# Substitutions in a minibinder against a Leptospira PF09969 protein

The target was a PF09969 family protein from Leptospira, possibly a single domain of it.

Target sequence: MGKKIWTLREAKEVLPTIIEITSEYYEKCSVLAKELRASIYPENVMETKEAEIADLVQSWSGQMLALGLDVKGLWLVDFDHGKGYYCWTWGEDDVMYEHGYNDGFRSRKLIEKPSEDSDDGNQ

Starting binder: MLNFWERMIEQMAERLEEWARGDSDNPVRMSEPQFELYARLFEALSRYLARERRRDDDDDDDDAAR

Here is the predicted structure of the unmutated complex.
Amino acid sequence: MGKKIWTLREAKEVLPTIIEITSEYYEKCSVLAKELRASIYPENVMETKEAEIADLVQSWSGQMLALGLDVKGLWLVDFDHGKGYYCWTWGEDDVMYEHGYNDGFRSRKLIEKPSEDSDDGNQ
Amino acid sequence: MLNFWERMIEQMAERLEEWARGDSDNPVRMSEPQFELYARLFEALSRYLARERRRDDDDDDDDAAR
Repeated sequence: MGKKIWTLREAKEVLPTIIEITSEYYEKCSVLAKELRASIYPENVMETKEAEIADLVQSWSGQMLALGLDVKGLWLVDFDHGKGYYCWTWGEDDVMYEHGYNDGFRSRKLIEKPSEDSDDGNQ
Repeated sequence: MLNFWERMIEQMAERLEEWARGDSDNPVRMSEPQFELYARLFEALSRYLARERRRDDDDDDDDAAR
């Protein structure tokens, strides 16, 4: 009932927190993935590391949900803005993309200058 | 039972296919090291999901134990 509806400004303001949290999980997953690549462990230890990755991904997803975001994929979150989603994924340093409710990451497009919320200034 | 993981894996596969094709209008592409890590995480999570489905099938006997 009380779903959060984001403005672009609000999304940009929370992004540093999203990046910080995601960075920590990304790094932990990276370490485990490198260990799996090395293939120096017994099968039961390899399976434990795979489960640890899954636990990290679930925990990351839970933290994004607690911030009011929709988790749409690994390191990929959407901000419901009432007419569609602003879209962010790890590696991006700003909220720059959006897509419709019936679209997804593959179909996202640069945010077309919404006149009210973000002003790059100038012109 | 594992809708979260099924959606996660499906989205990851889609992104990996897009990277491999190189024809996306999506302006954000993973670098090659990022792609390699993403692919390894996809493999790890896929193996995890496969094991969890086998456990669910064993626990959810499909006849008298339903």

All structures and changes in binding described here were predicted by computation, and none was measured.

## Step 1

With E18D + L45F, predicted affinity fell sharply relative to the starting binder, which remained the template (the best design so far). In the binder's first helix, D18 formed a salt bridge with target R106. In the second, L45 had rested against target I53, A54 and V57, whereas F45 exchanged A54 for L74. The ring may have fitted this hydrophobic patch poorly, although neither substitution was tested alone.

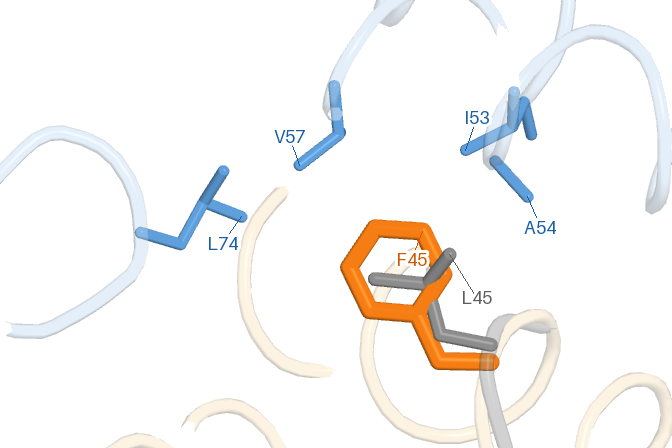
L45F beside target I53, A54, V57 and L74, with the old side chain gray, the new one orange and target residues blue. Here and below, any dashes link polar atoms that lie close in one sampled model; the text follows the consensus of the predictions, so the two can differ.

## Step 2

M8L + Y48L weakened predicted binding. Binder L8, in the first helix, kept methionine's contacts with target G73 and L74. In the second helix, Y48 had covered target A51 and A54, which the smaller leucine only grazed. Small alanines leave room for a broad ring, so lost coverage was a plausible cause.

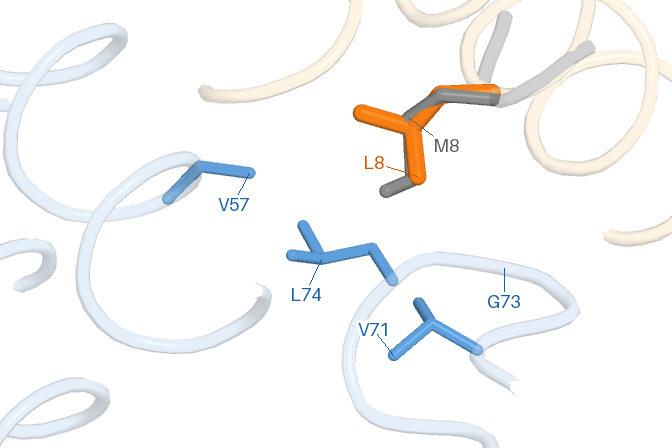
M8L with target V57, V71, G73 and L74.

## Step 3

A44N + R47E was predicted to be severely damaging, and the binder could not be placed reliably. Both second-helix residues had touched target E50, R47 through a salt bridge. Reversing that charge probably introduced repulsion, while asparagine may have crowded the space alanine had occupied.

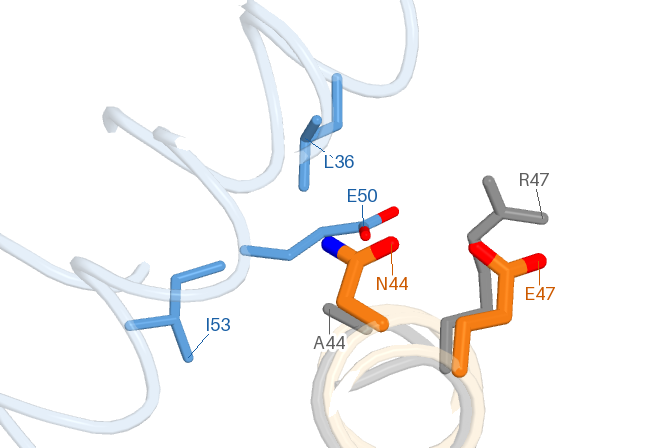
A44N + R47E overlaid on the template's pose, with target L36, E50 and I53.

## Step 4

Predicted affinity decreased steeply with L45Y + Y48L + R51G, leaving no trustworthy model of the complex. Binder R51 had formed a salt bridge with target E50 and a hydrogen bond to the backbone of target E47. Glycine cannot supply those side-chain interactions and tends to destabilize helices. Its effect could not be separated from those of the altered packing residues at 45 and 48.

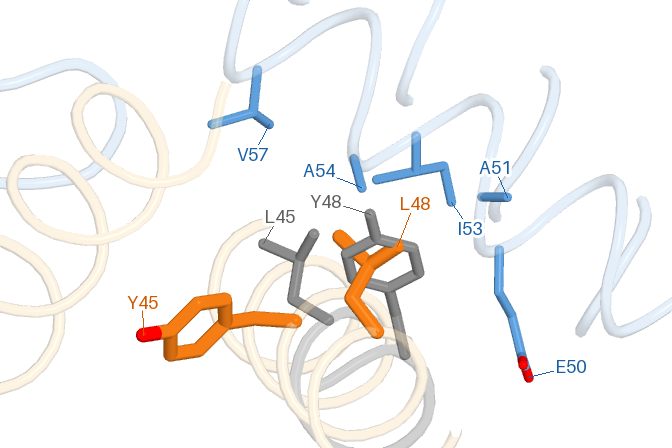
L45Y + Y48L overlaid on the template's pose, with target E50, A51, I53, A54 and V57.

## Step 5

W5M + R15Q was predicted to be tolerated, without displacing the template. In the first helix, W5 had spanned target A54, V57 and Q58, while M5 reached only A54. Binder Q15 lost arginine's hydrogen bond to target T89. Binder F4 and M8 gained contact with target V57, perhaps compensating.

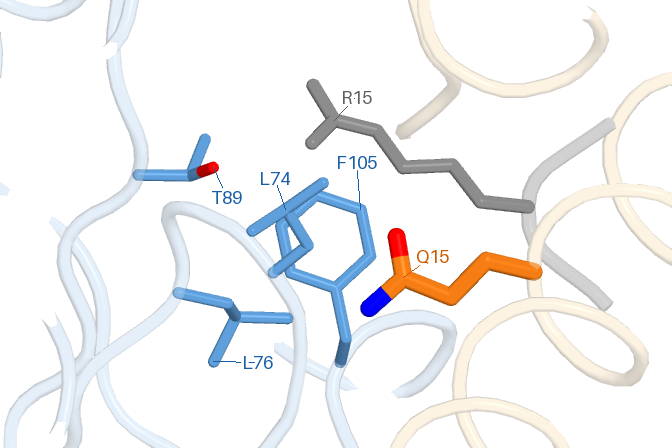
R15Q with target L74, L76, T89 and F105.

## Step 6

Under V28I + L37N + L45N, the modelled interface deteriorated drastically, and no dependable pose emerged. Binder V28, in the loop between the helices, had touched target E92 and Y97. Second-helix L37 had lain against target Y26 and S30. Replacing both leucines with polar asparagine probably removed important hydrophobic packing.

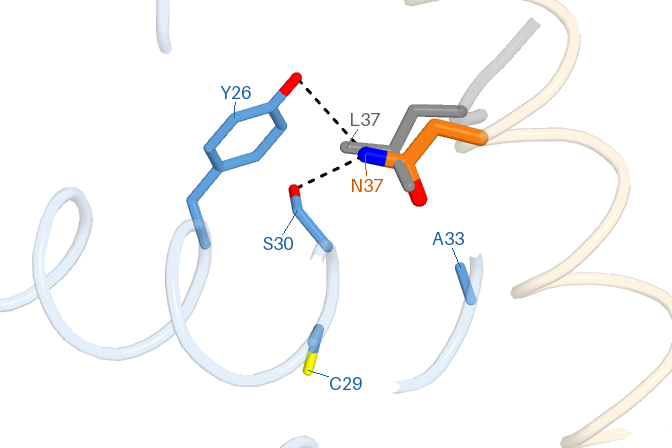
L37N with target Y26, C29, S30 and A33.

## Step 7

E18D + Y48W raised predicted affinity, and this variant became the template. Binder D18 again turned a simple contact with target R106 into a salt bridge. W48 covered target A51 and A54 as tyrosine had, perhaps more fully. Either substitution could have supplied the gain, but its presence here made E18D a less likely culprit in step 1 than L45F.

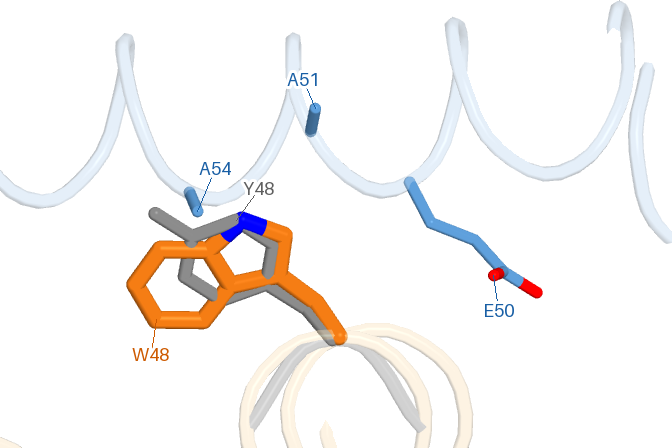
Y48W with target E50, A51 and A54.

## Step 8

Predicted binding was essentially unchanged by P33E + Q34E, so the template stayed. Both positions lay early in the second helix. Binder residue 33 had no persistent target contact, and residue 34 only brushed target Y26, before and after. The added charges apparently had little to interact with.

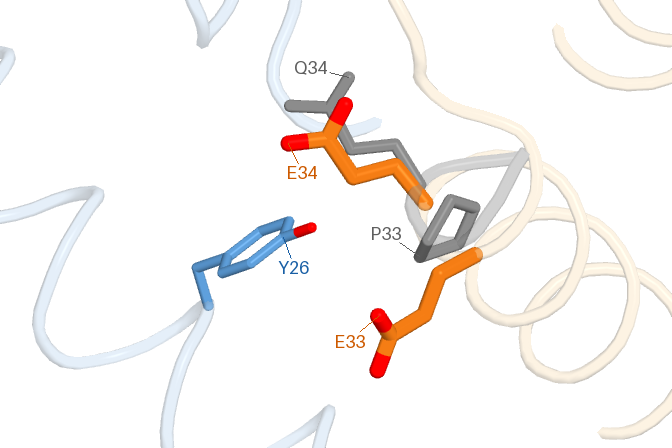
P33E + Q34E with target Y26.

## Step 9

With Q11E + M12R + P27L, predicted binding was much weaker and the binder's position became uncertain. First-helix Q11 had contacted target G73 and L76, M12 had met target L74, and loop residue P27 had leaned on target Y97. Placing charges against the leucines was probably costly, though losing proline could also have disturbed the loop.

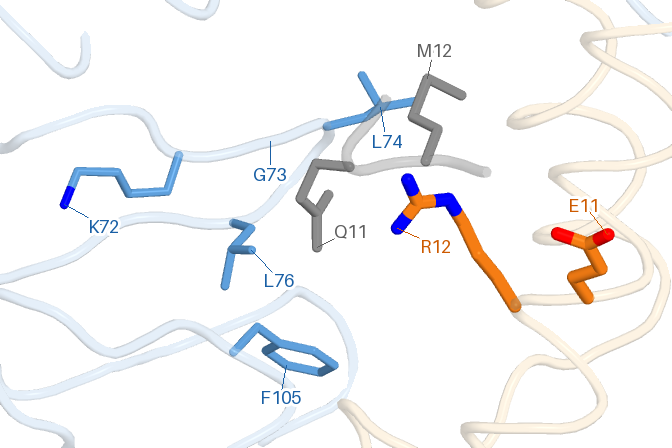
Q11E + M12R overlaid on the template's pose, with target K72, G73, L74, L76 and F105.

## Step 10

L45Y + R47E caused a large fall in predicted affinity, with no reliable pose. Each substitution had already appeared in a strongly disfavored combination. Tyrosine placed a bulky ring with a hydroxyl where leucine had met target I53 and A54, and glutamate removed the positive partner of target E50. Either could have been sufficient.

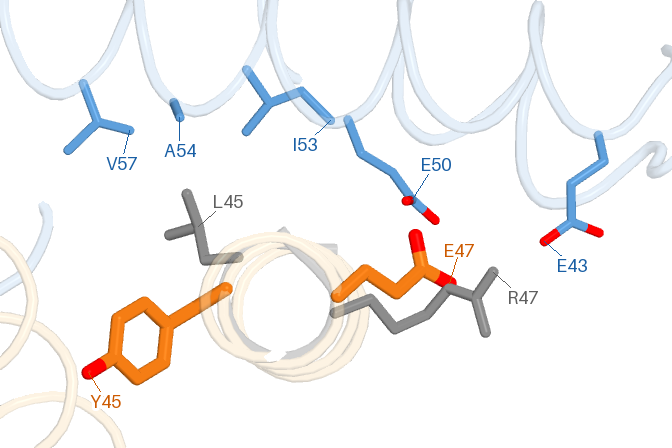
L45Y + R47E overlaid on the template's pose, with target E43, E50, I53, A54 and V57.

## Step 11

P27E + E36R + R40A left predicted affinity about level and was not kept. Binder residue 27 moved from target Y97 to F105, so proline appeared replaceable. In the second helix, A40 removed a positive charge near target R37, but R36 brought another close, possibly cancelling any benefit.

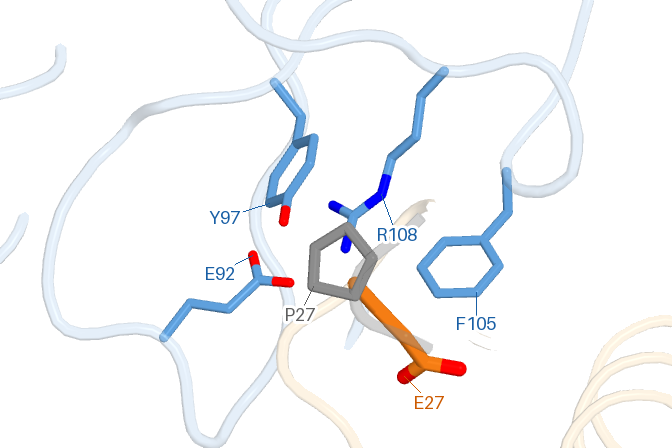
P27E with target E92, Y97, F105 and R108.

## Step 12

W5F + Q34E was predicted to be neutral, and the template was retained. Binder F5 preserved tryptophan's contacts with target A54, V57 and Q58, suggesting that a smaller ring sufficed. Binder E34 again only skimmed target Y26.

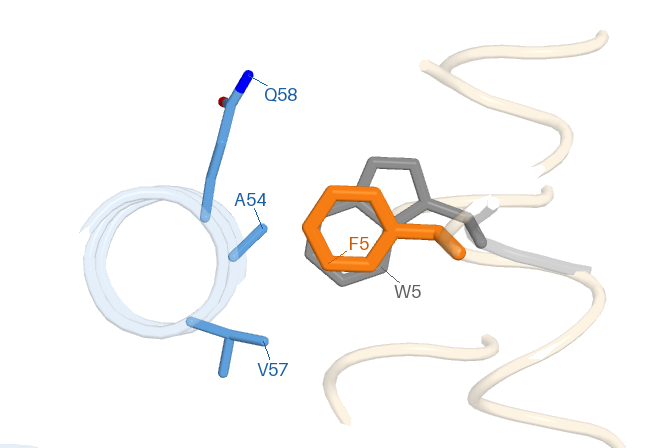
W5F with target A54, V57 and Q58.

## Step 13

The modelled interface improved with V28N + Q34E + E36R, which became the new template. Binder V28 had lacked a stable target contact in the outgoing template. N28 rested on target F105 and hydrogen-bonded to its backbone and to target R108, exploiting an amide's ability to donate and accept hydrogen bonds. Elsewhere, binder E14 and R51 gained salt bridges to target R106 and E47, respectively. Binder E34 and R36 hardly engaged the target, making N28 the likeliest contributor, though it was not isolated.

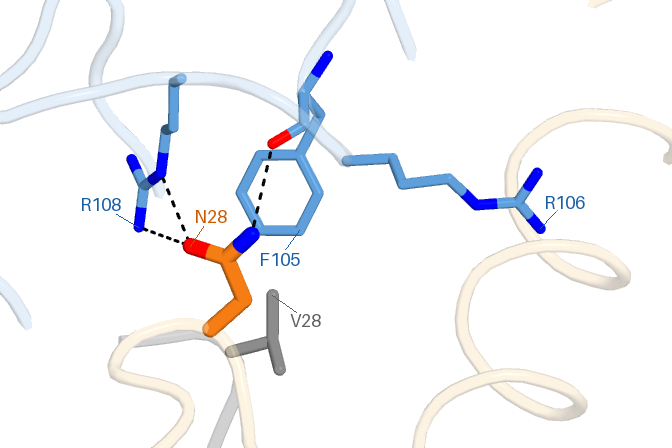
V28N with target F105, R106 and R108.

## Step 14

W5F + I9V made little difference to predicted binding and was set aside. Binder F5 again met target A54, V57 and Q58, while first-helix position 9 stayed out of steady contact. The salt bridge from binder E14 to target R106 disappeared without evident cost.

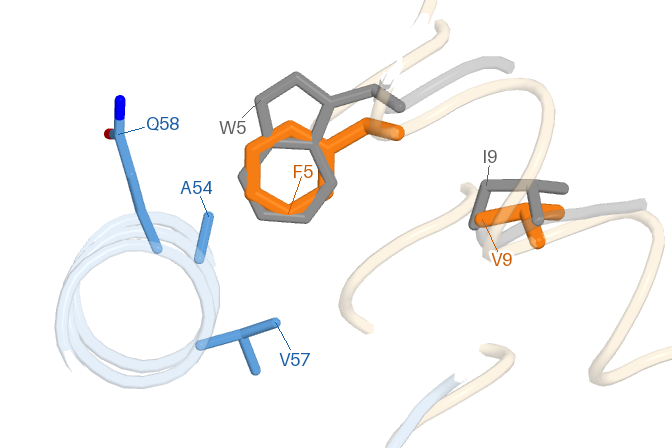
W5F + I9V with target A54, V57 and Q58.

## Step 15

W5F + M8L was also predicted to be tolerated, leaving the template in place. Both residues kept their target partners, with L8 against G73 and L74. This suggested that Y48L, more than M8L, had driven the decline in step 2.

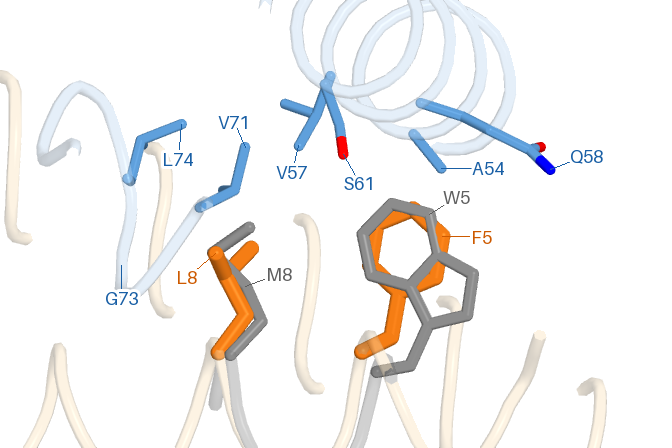
W5F + M8L with target A54, V57, Q58, S61, V71, G73 and L74.

## Step 16

Predicted affinity decreased with M8L + Q11W. Binder W11 added target L74 and F105 to glutamine's partners, G73 and L76. However, binder E14 lost its salt bridge to target R106, and R15 its hydrogen bond to target T89. Each link had been lost before without apparent harm, so the contacts did not fully explain the result. Since M8L had been tolerated, the bulky tryptophan was the likelier cause.

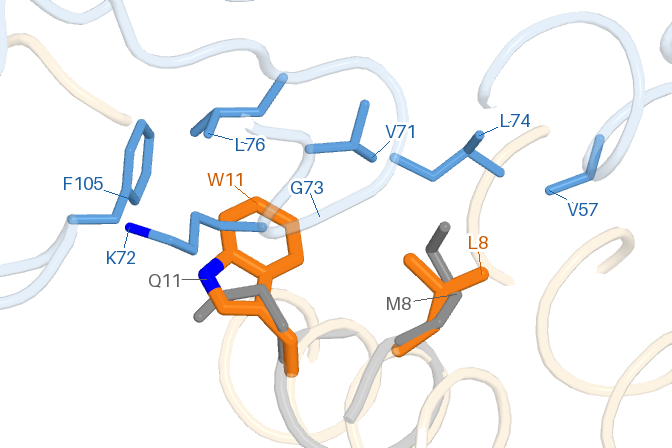
M8L + Q11W with target V57, V71, K72, G73, L74, L76 and F105.

## The final design and the target's preferences

The best design came from step 13 and carried E18D + V28N + Q34E + E36R + Y48W. Its interface was confidently modelled, and its predicted binding was stronger than the starting binder's.

Final binder: MLNFWERMIEQMAERLEDWARGDSDNPNRMSEPEFRLYARLFEALSRWLARERRRDDDDDDDDAAR

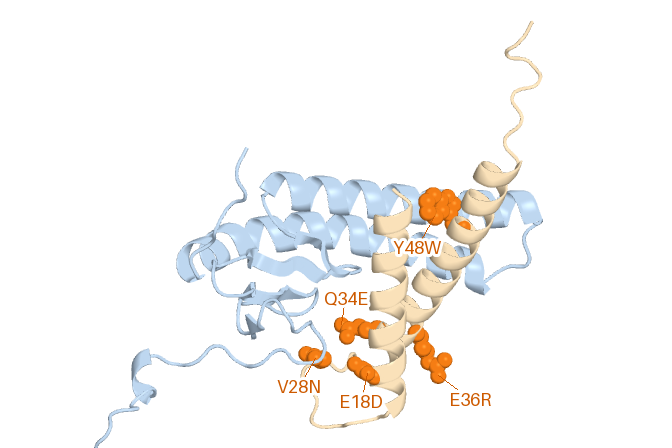
The final complex, with the target pale blue, the binder pale orange and side chains that differ from the start as orange spheres.

The predictions favored a hydrophobic center: binder M8 and M12 against target L74, and leucines at 37, 41 and 45 along the target's helices, although L41 was never varied. At binder position 48, they favored a broad aromatic ring over target A51 and A54. Position 5 accepted tryptophan, phenylalanine or methionine, and position 8 could take leucine.

Around that center, they favored complementary polar groups: binder R47 and R51 facing target E50 and E47, D18 beside target R106, and N28 hydrogen-bonding to the target loop at F105 and R108.

The changes to avoid, all inferred from combined substitutions, were aromatic or polar replacements for binder L45, asparagine at 37 or 44, glutamate at 47, leucine at 48, glycine at 51, tryptophan at 11, and charges at 11 and 12.